# Editing a minibinder against a YCII-related protein

A methionine sits on a loop of the YCII-related domain-containing protein from Eubacteriales, offering a flexible, oily side chain for a partner to cover. Our starting design, an 80-residue minibinder with three helices, meets it with helices 1 and 3.

Target sequence: MKYFIIEGTLNSTLEIDESVMKEHIAYSQKAIERGVTLITGLKENMSGGILIMKANSIEEIKAYLNSDPLKISGSQEYNIIEFTPHYTHPQTNEWFDR

Starting binder: SGKKSYQKLYNVLLAIHLEARAEGLSGMEAFEVAAKEGRPILYNYLVDNLDMNKEAARNMAKSIISYFRKEVEEAEAAAQ

Structure prediction before any mutation:
């Protein structure tokens, strides 16, 4: 199991259709329900999302992000940072397999 | 369709703020009116139009209002 911080950056020059945003929200909520996403949030200044995810490979993360309606529409780009958890808050230990 | 969703919500706060400013309220007094009146509007839009779960909608409305507050504070500082 590998762990990733994912930073989204919104394209400030594009309007985002309400339907695309609705689809993106549904897509993100399903990933939380499947247990592959720990947290999603909005960066300060509403400049894009931030996520913590787990997967067996970076290729799985890339495939997930490439199917995101915001990515498909060109409205958000993603930066992927793999990391190894060293210390985790006790309330998150089950998600991190600790 | 074709409108930036979060910009739409920000513009709700801005419209209330501008109306309160036109009625003579200060920038921060007008912010308080916009936050109070705008929060349920933002929440209902996020839940009803974007199908956001209620907890996430509360947190998103707080984030949008917090960002708007920073923008008002910066505008007040720049006017001095």
């Amino acid at each position: 199991m590998k762990y990733f911080i994912i930073e989204g950056t919104l394209n400030s020059t594009l309007e985002i259709d309400e339907s695309v945003m609705k689809e993106h929200i549904a897509y993100s909520q399903k990933a939380i329900e499947r247990g592959v996403t720990l947290i999603t949030g909005l960066k300060e200044n509403m400049s894009g999302g931030i996520l913590i995810m787990k997967a067996n490979s970076i290729e799985e993360i890339k495939a997930y992000l490439n199917s995101d309606p915001l990515k498909i529409s060109g409205s958000q780009e993603y930066n992927i940072i793999e990391f190894t958890p060293h210390y985790t808050h006790p309330q998150t230990n089950e998600w991190f397999d600790r | 369709s074709g409108k930036k969703s979060y910009q739409k919500l920000y513009n709700v706060l801005l419209a209330i703020h501008l109306e309160a400013r036109a009625e003579g309220l200060s920038g921060m007094e007008a912010f308080e009116v916009a936050a109070k009146e705008g929060r349920p509007i933002l929440y209902n839009y996020l839940v009803d139009n974007l199908d956001m779960n209620k907890e996430a909608a509360r947190n998103m409305a707080k984030s949008i209002i917090s960002y708007f507050r920073k923008e008002v504070e910066e505008a007040e500082a720049a006017a001095q």

All structures and binding changes here are computed, not measured in a lab. Each step edits the template, the best binder so far, and only a predicted improvement is carried forward.

## Leu50 to Val, Ile64 to Tyr

Does this pair bring stronger binding than the template's? No, predicted binding weakens sharply. Binder Leu50, on helix 2, rests against target Glu18, Met21 and Ile25, while Ile64, on helix 3, covers target Met46. The variant cannot be placed reliably; valine may reach too little, or tyrosine crowd too much.

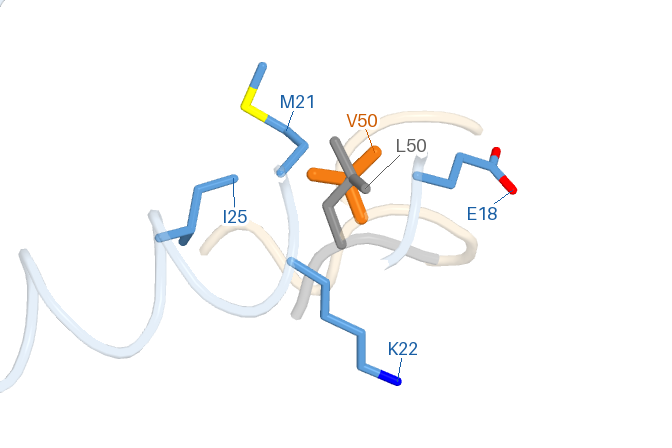
Leu50 to Val, with the old side chain gray, the new one orange, and target Glu18, Met21, Lys22 and Ile25 blue. The close-ups each come from a single predicted structure, whose polar contacts are dashed; the text goes by what most predictions agree on, which may be fewer bonds.

## Met52 to Leu

Tighter or looser with leucine here? Looser, by prediction. Met52 reaches from a binder loop to target Ile25. No dependable pose emerges, but a branched side chain may fit less easily than flexible methionine.

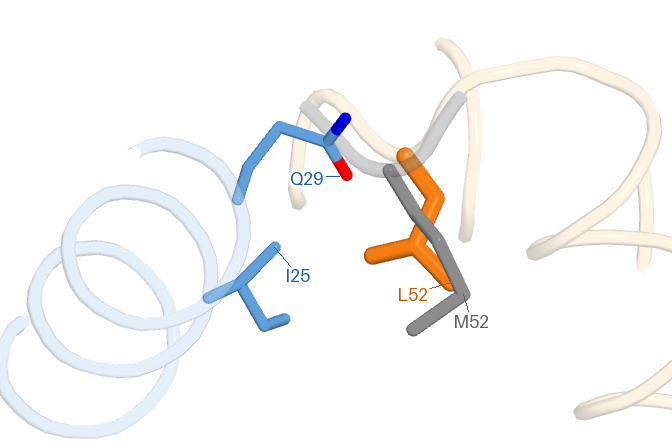
Met52 to Leu beside target Ile25 and Gln29.

## Asn53 to Lys

Does this lysine compromise binding? No, predicted binding is about unchanged. This binder loop position keeps its backbone hydrogen bond to target Gln29 and adds a salt bridge to target Glu33. Such bridges often gain little because water competes for both charges.

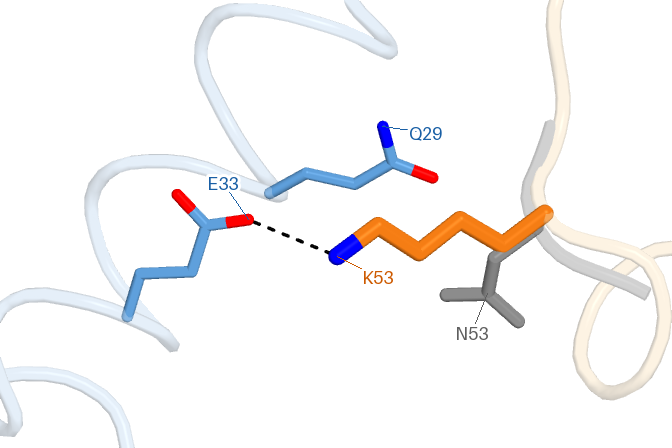
Asn53 to Lys beside target Gln29 and Glu33.

## Ser1 to Met, Glu23 to Gln, Leu50 to Val, Lys70 to Arg

Do these edits strengthen binding? No, modelled binding falls steeply, leaving no trustworthy pose. In the template, Ser1 and Glu23 make no lasting contact, while Lys70, on helix 3, pairs with target Glu44. The recurring Val50 is a suspect, though not isolated.

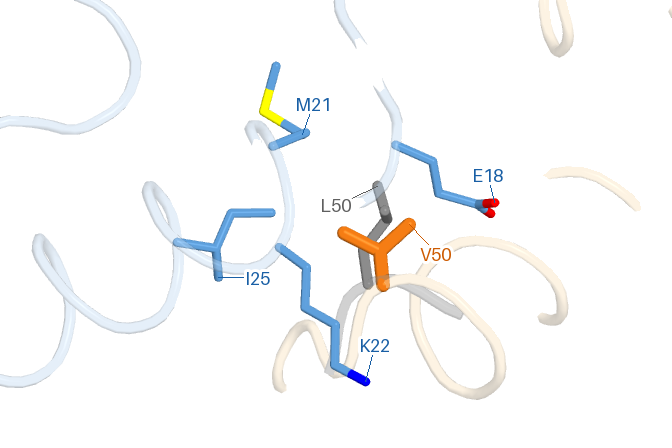
Leu50 to Val among target Glu18, Met21, Lys22 and Ile25.

## Tyr6 to Leu, Asn49 to Arg, Leu50 to Val, Lys70 to Asn

Tighter or looser after these edits? Looser, the prediction says, with the pose uncertain. Helix 1 gives up the Tyr6 ring that lies against target Met21 and Met46, and binder position 70 loses its charge. Either could matter, as could Val50.

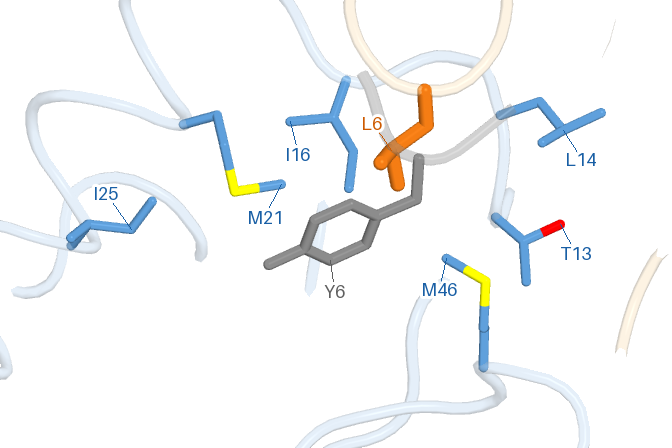
Tyr6 to Leu near target Ile16, Met21 and Met46.

## Lys4 to Arg, Leu50 to Phe

Is binding compromised by this pair? No, it is predicted to stay level. The binder shifts, and Phe50 keeps leucine's partners while adding target Lys22, so there seems to be room for a ring. Binder Arg4 only grazes the target.

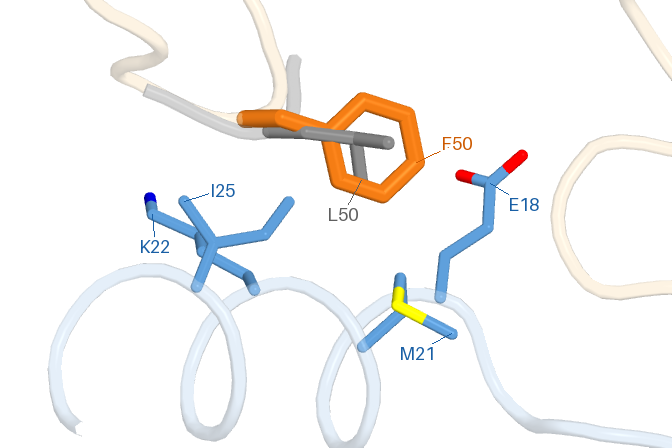
Leu50 to Phe among target Glu18, Met21, Lys22 and Ile25.

## Ser5 to Tyr, Glu19 to Lys, Asn44 to Asp, Asn49 to Lys

Does this set bind more strongly than the template? Yes, stronger binding is predicted, and all four edits carry forward. On helix 1, Ser5 hardly reaches the target, whereas Tyr5 nestles among target Leu10, Met21, Leu42 and Met46, hydrogen-bonding to target His24 and the Met46 backbone. The other edits make little or no contact, so ring burial is a plausible but unproven cause.

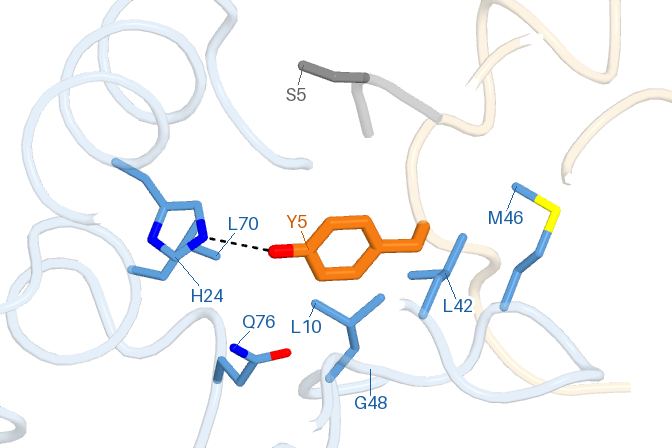
Ser5 to Tyr near target Leu10, His24, Leu42 and Met46, with the old binder laid onto the new pose.

## Lys4 to Arg, Leu50 to Gln

Tighter or looser with this pair? Neither, really, in the prediction. Binder Gln50 retains contact with target Met21, Lys22 and Ile25 and hydrogen-bonds to that helix's backbone, perhaps offsetting the cost of its polarity. Binder Arg4 settles against target Met46.

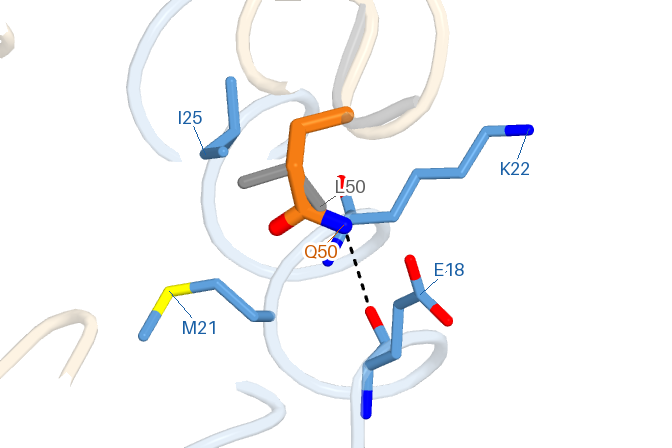
Leu50 to Gln among target Glu18, Met21, Lys22 and Ile25.

## Asp51 to Gly

Does glycine here compromise binding? It doesn't; it strengthens predicted binding and joins the template. The binder loop loses its salt bridge to target Lys22, and Gly51 merely brushes target Ile25 and Gln29. These contacts don't explain the gain; glycine may let the loop turn more comfortably.

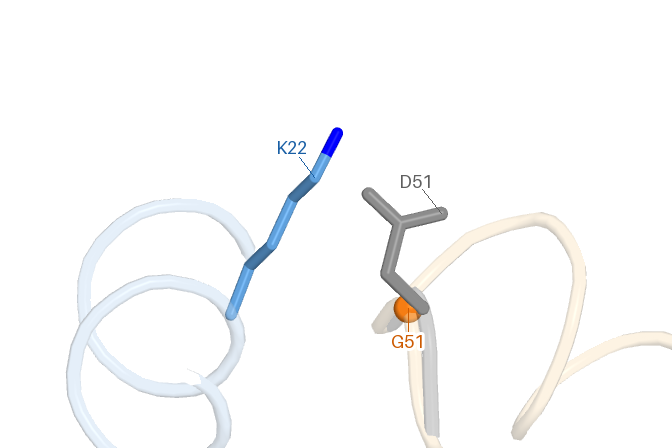
Asp51 to Gly beside target Lys22.

## Asn53 to Glu, Ile64 to Arg, Ile65 to Leu, Tyr67 to Phe

Does stronger binding follow these edits? No, predicted binding is far weaker, with no reliable placement. Binder Ile64 and Tyr67 both cover target Met46 in the template. Charged arginine may suit that oily surface poorly, though the other edits could contribute.

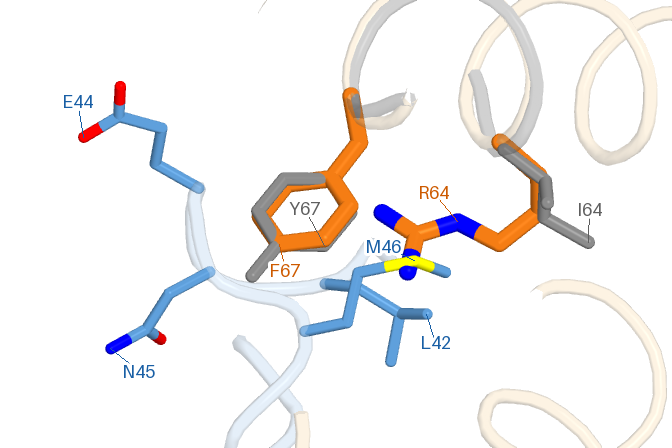
Tyr67 to Phe and Ile64 to Arg, laid onto the earlier pose near target Asn45 and Met46.

## Lys4 to Gly, Tyr6 to Glu, Ile64 to Lys, Tyr67 to Ala

Tighter or looser after this set? Much looser, as modelled, and the pose is unresolved. Binder Tyr6, Ile64 and Tyr67 together shield target Met21, Leu42 and Met46. Charged or tiny replacements probably strip away that hydrophobic cover.

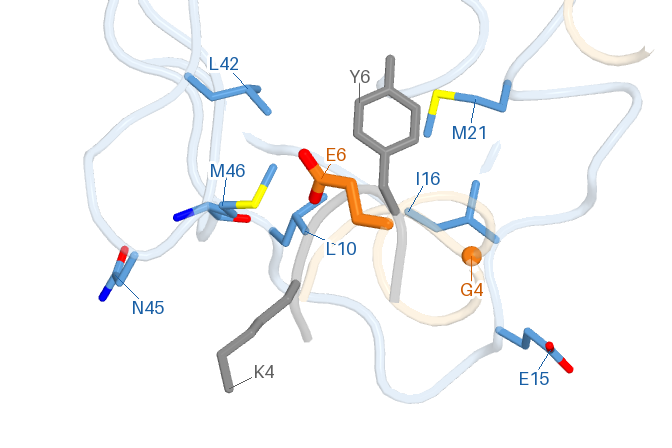
Tyr6 to Glu and Lys4 to Gly, laid onto the earlier pose near target Met21, Leu42 and Met46.

## Lys3 to Arg, Lys70 to Tyr

Does this pair harm binding? Yes, predicted binding suffers. Binder position 3 leaves target Leu10, Ser12 and Leu14 for Met46, and position 70 loses its salt bridge to target Glu44. Either loss could be responsible.

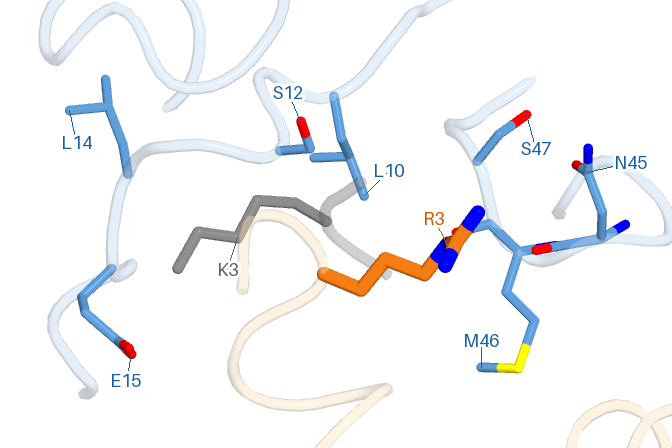
Lys3 to Arg near target Leu10, Ser12, Leu14 and Met46.

## Tyr67 to Glu

Does glutamate here improve binding? No, predicted binding matches the template's. Binder Tyr67 leans on target Asn45 and Met46; glutamate still touches that methionine and hydrogen-bonds to the asparagine's backbone, apparently an even trade.

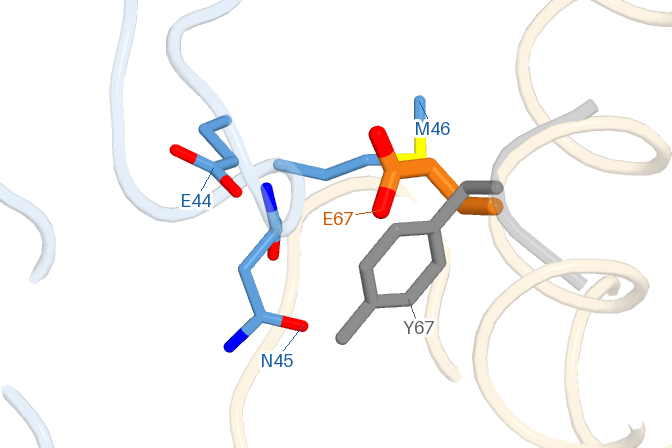
Tyr67 to Glu beside target Glu44, Asn45 and Met46.

## Tyr5 to Ile, Asn53 to Thr

Tighter or looser with these two? Looser, by computation. The pose moves, and binder Ile5 touches target Leu10, Ile16 and Met21 without tyrosine's hydrogen bonds. Binder Thr53 also lacks asparagine's bonds to target Gln29, so the blame may be shared.

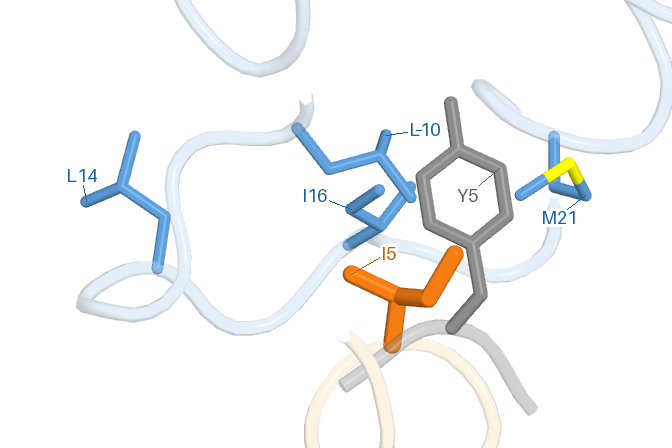
Tyr5 to Ile near target Leu10, Ile16 and Met21, with the old binder overlaid on the new pose.

## Tyr5 to Trp, Lys49 to His, Asn53 to Thr, Ile64 to Ala

Do these edits compromise binding? Yes, severely, in the prediction. Binder Trp5 meets only target Ile16 and Met21, perhaps too bulky for tyrosine's niche. Binder Tyr6 slips from target Met21 and Leu42 to Met46, and binder Thr53 again just skims target Gln29.

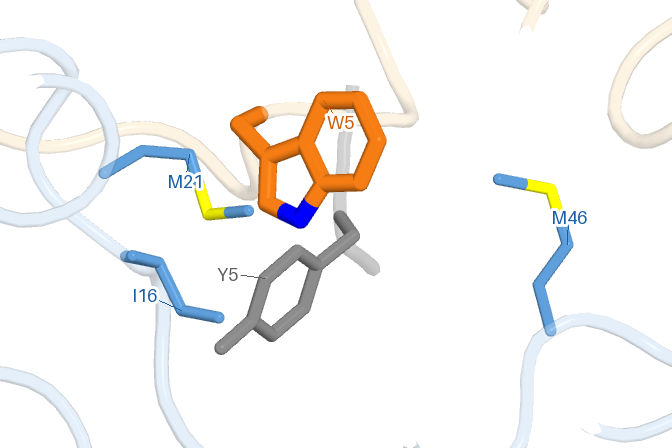
Tyr5 to Trp near target Ile16, Met21 and Met46, with the old binder overlaid on the new pose.

## Tyr5 to Ser, Tyr45 to Lys

Does this pair bring stronger binding? Yes, predicted binding improves, making this the template. Lys45, on binder helix 2, gives up tyrosine's hydrogen bond to target Glu18, and the pose shifts. Binder Ser5 now bonds backbone to backbone with target Ile16, as binder Gly2 does with target Asn45 and Met46. The starting design has Ser5 without these bonds, so serine alone probably isn't enough.

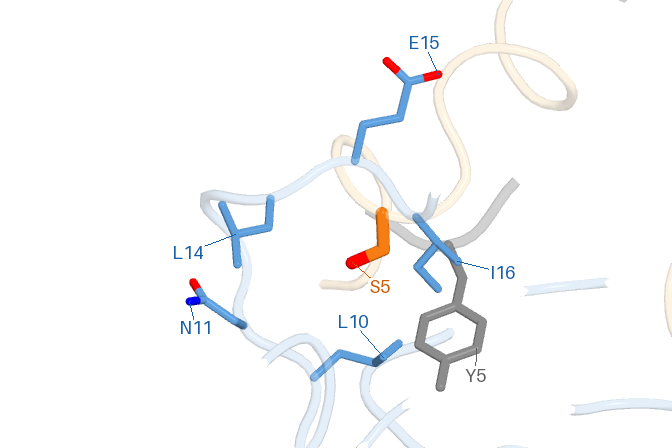
Tyr5 to Ser near target Leu14, Glu15 and Ile16, with the old binder overlaid on the new pose.

## Lys4 to His

Tighter or looser with histidine here? Far looser, the prediction says. Binder Lys4 lies along target Ser12, Thr13 and Leu14, whereas histidine turns to target Met46. The binder moves and loses the backbone bonds of Gly2 and Ser5, suggesting that lysine's long, slender chain steadies this pose.

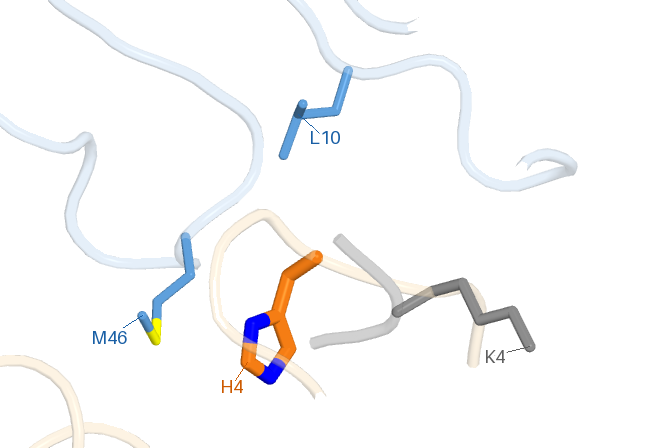
Lys4 to His near target Leu10 and Met46, with the old binder overlaid on the new pose.

## Lys4 to Arg, Lys8 to Asn, Lys49 to Tyr, Lys70 to Asn

Is binding compromised by this set? Yes, predicted binding drops greatly. Binder positions 8 and 70 lose their salt bridges to target Glu15 and Glu44, and a shift breaks binder Gly2's backbone bonds. New hydrogen bonds from binder Asn8 and Tyr49 to target Glu18 apparently cannot compensate.

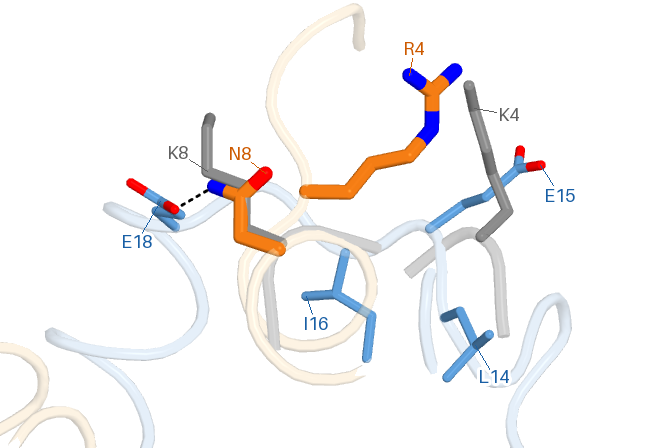
Lys4 to Arg and Lys8 to Asn near target Glu15 and Glu18, with the old binder overlaid on the new pose.

## What this target wants

The best design comes from the Tyr5 to Ser, Tyr45 to Lys step and is predicted to bind far better than the start. It carries Glu19 to Lys, Asn44 to Asp, Tyr45 to Lys, Asn49 to Lys and Asp51 to Gly.

Final binder: SGKKSYQKLYNVLLAIHLKARAEGLSGMEAFEVAAKEGRPILYDKLVDKLGMNKEAARNMAKSIISYFRKEVEEAEAAAQ

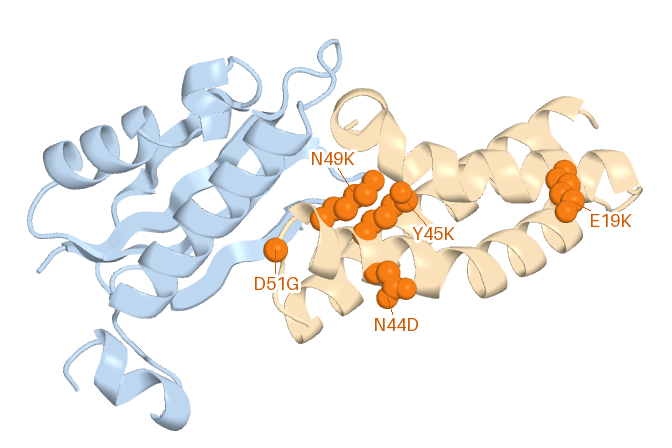
The final complex, with the target pale blue, the binder pale orange, and side chains that differ from the start as orange spheres.

The predictions favor hydrophobic cover for target Met21, Ile25, Leu42 and Met46, supplied by binder Tyr6, Leu50, Met52, Met60, Ile64 and Tyr67. Around that patch, they favor the binder's small Gly2 and Ser5 bonding to the target's loop backbones, Lys4 lying alongside, and glycine at loop position 51. Binder Asn53 holds target Gln29, while binder Lys8 and Lys70 meet target Glu15 and Glu44.

In earlier templates, position 50 tolerates phenylalanine or glutamine, and position 67 glutamate. The predictions argue most directly against histidine at binder position 4 and leucine at 52. Less certainly, because these edits come only in groups, they also disfavor valine at 50, threonine at 53, and replacing binder Tyr6, Ile64 or Lys70.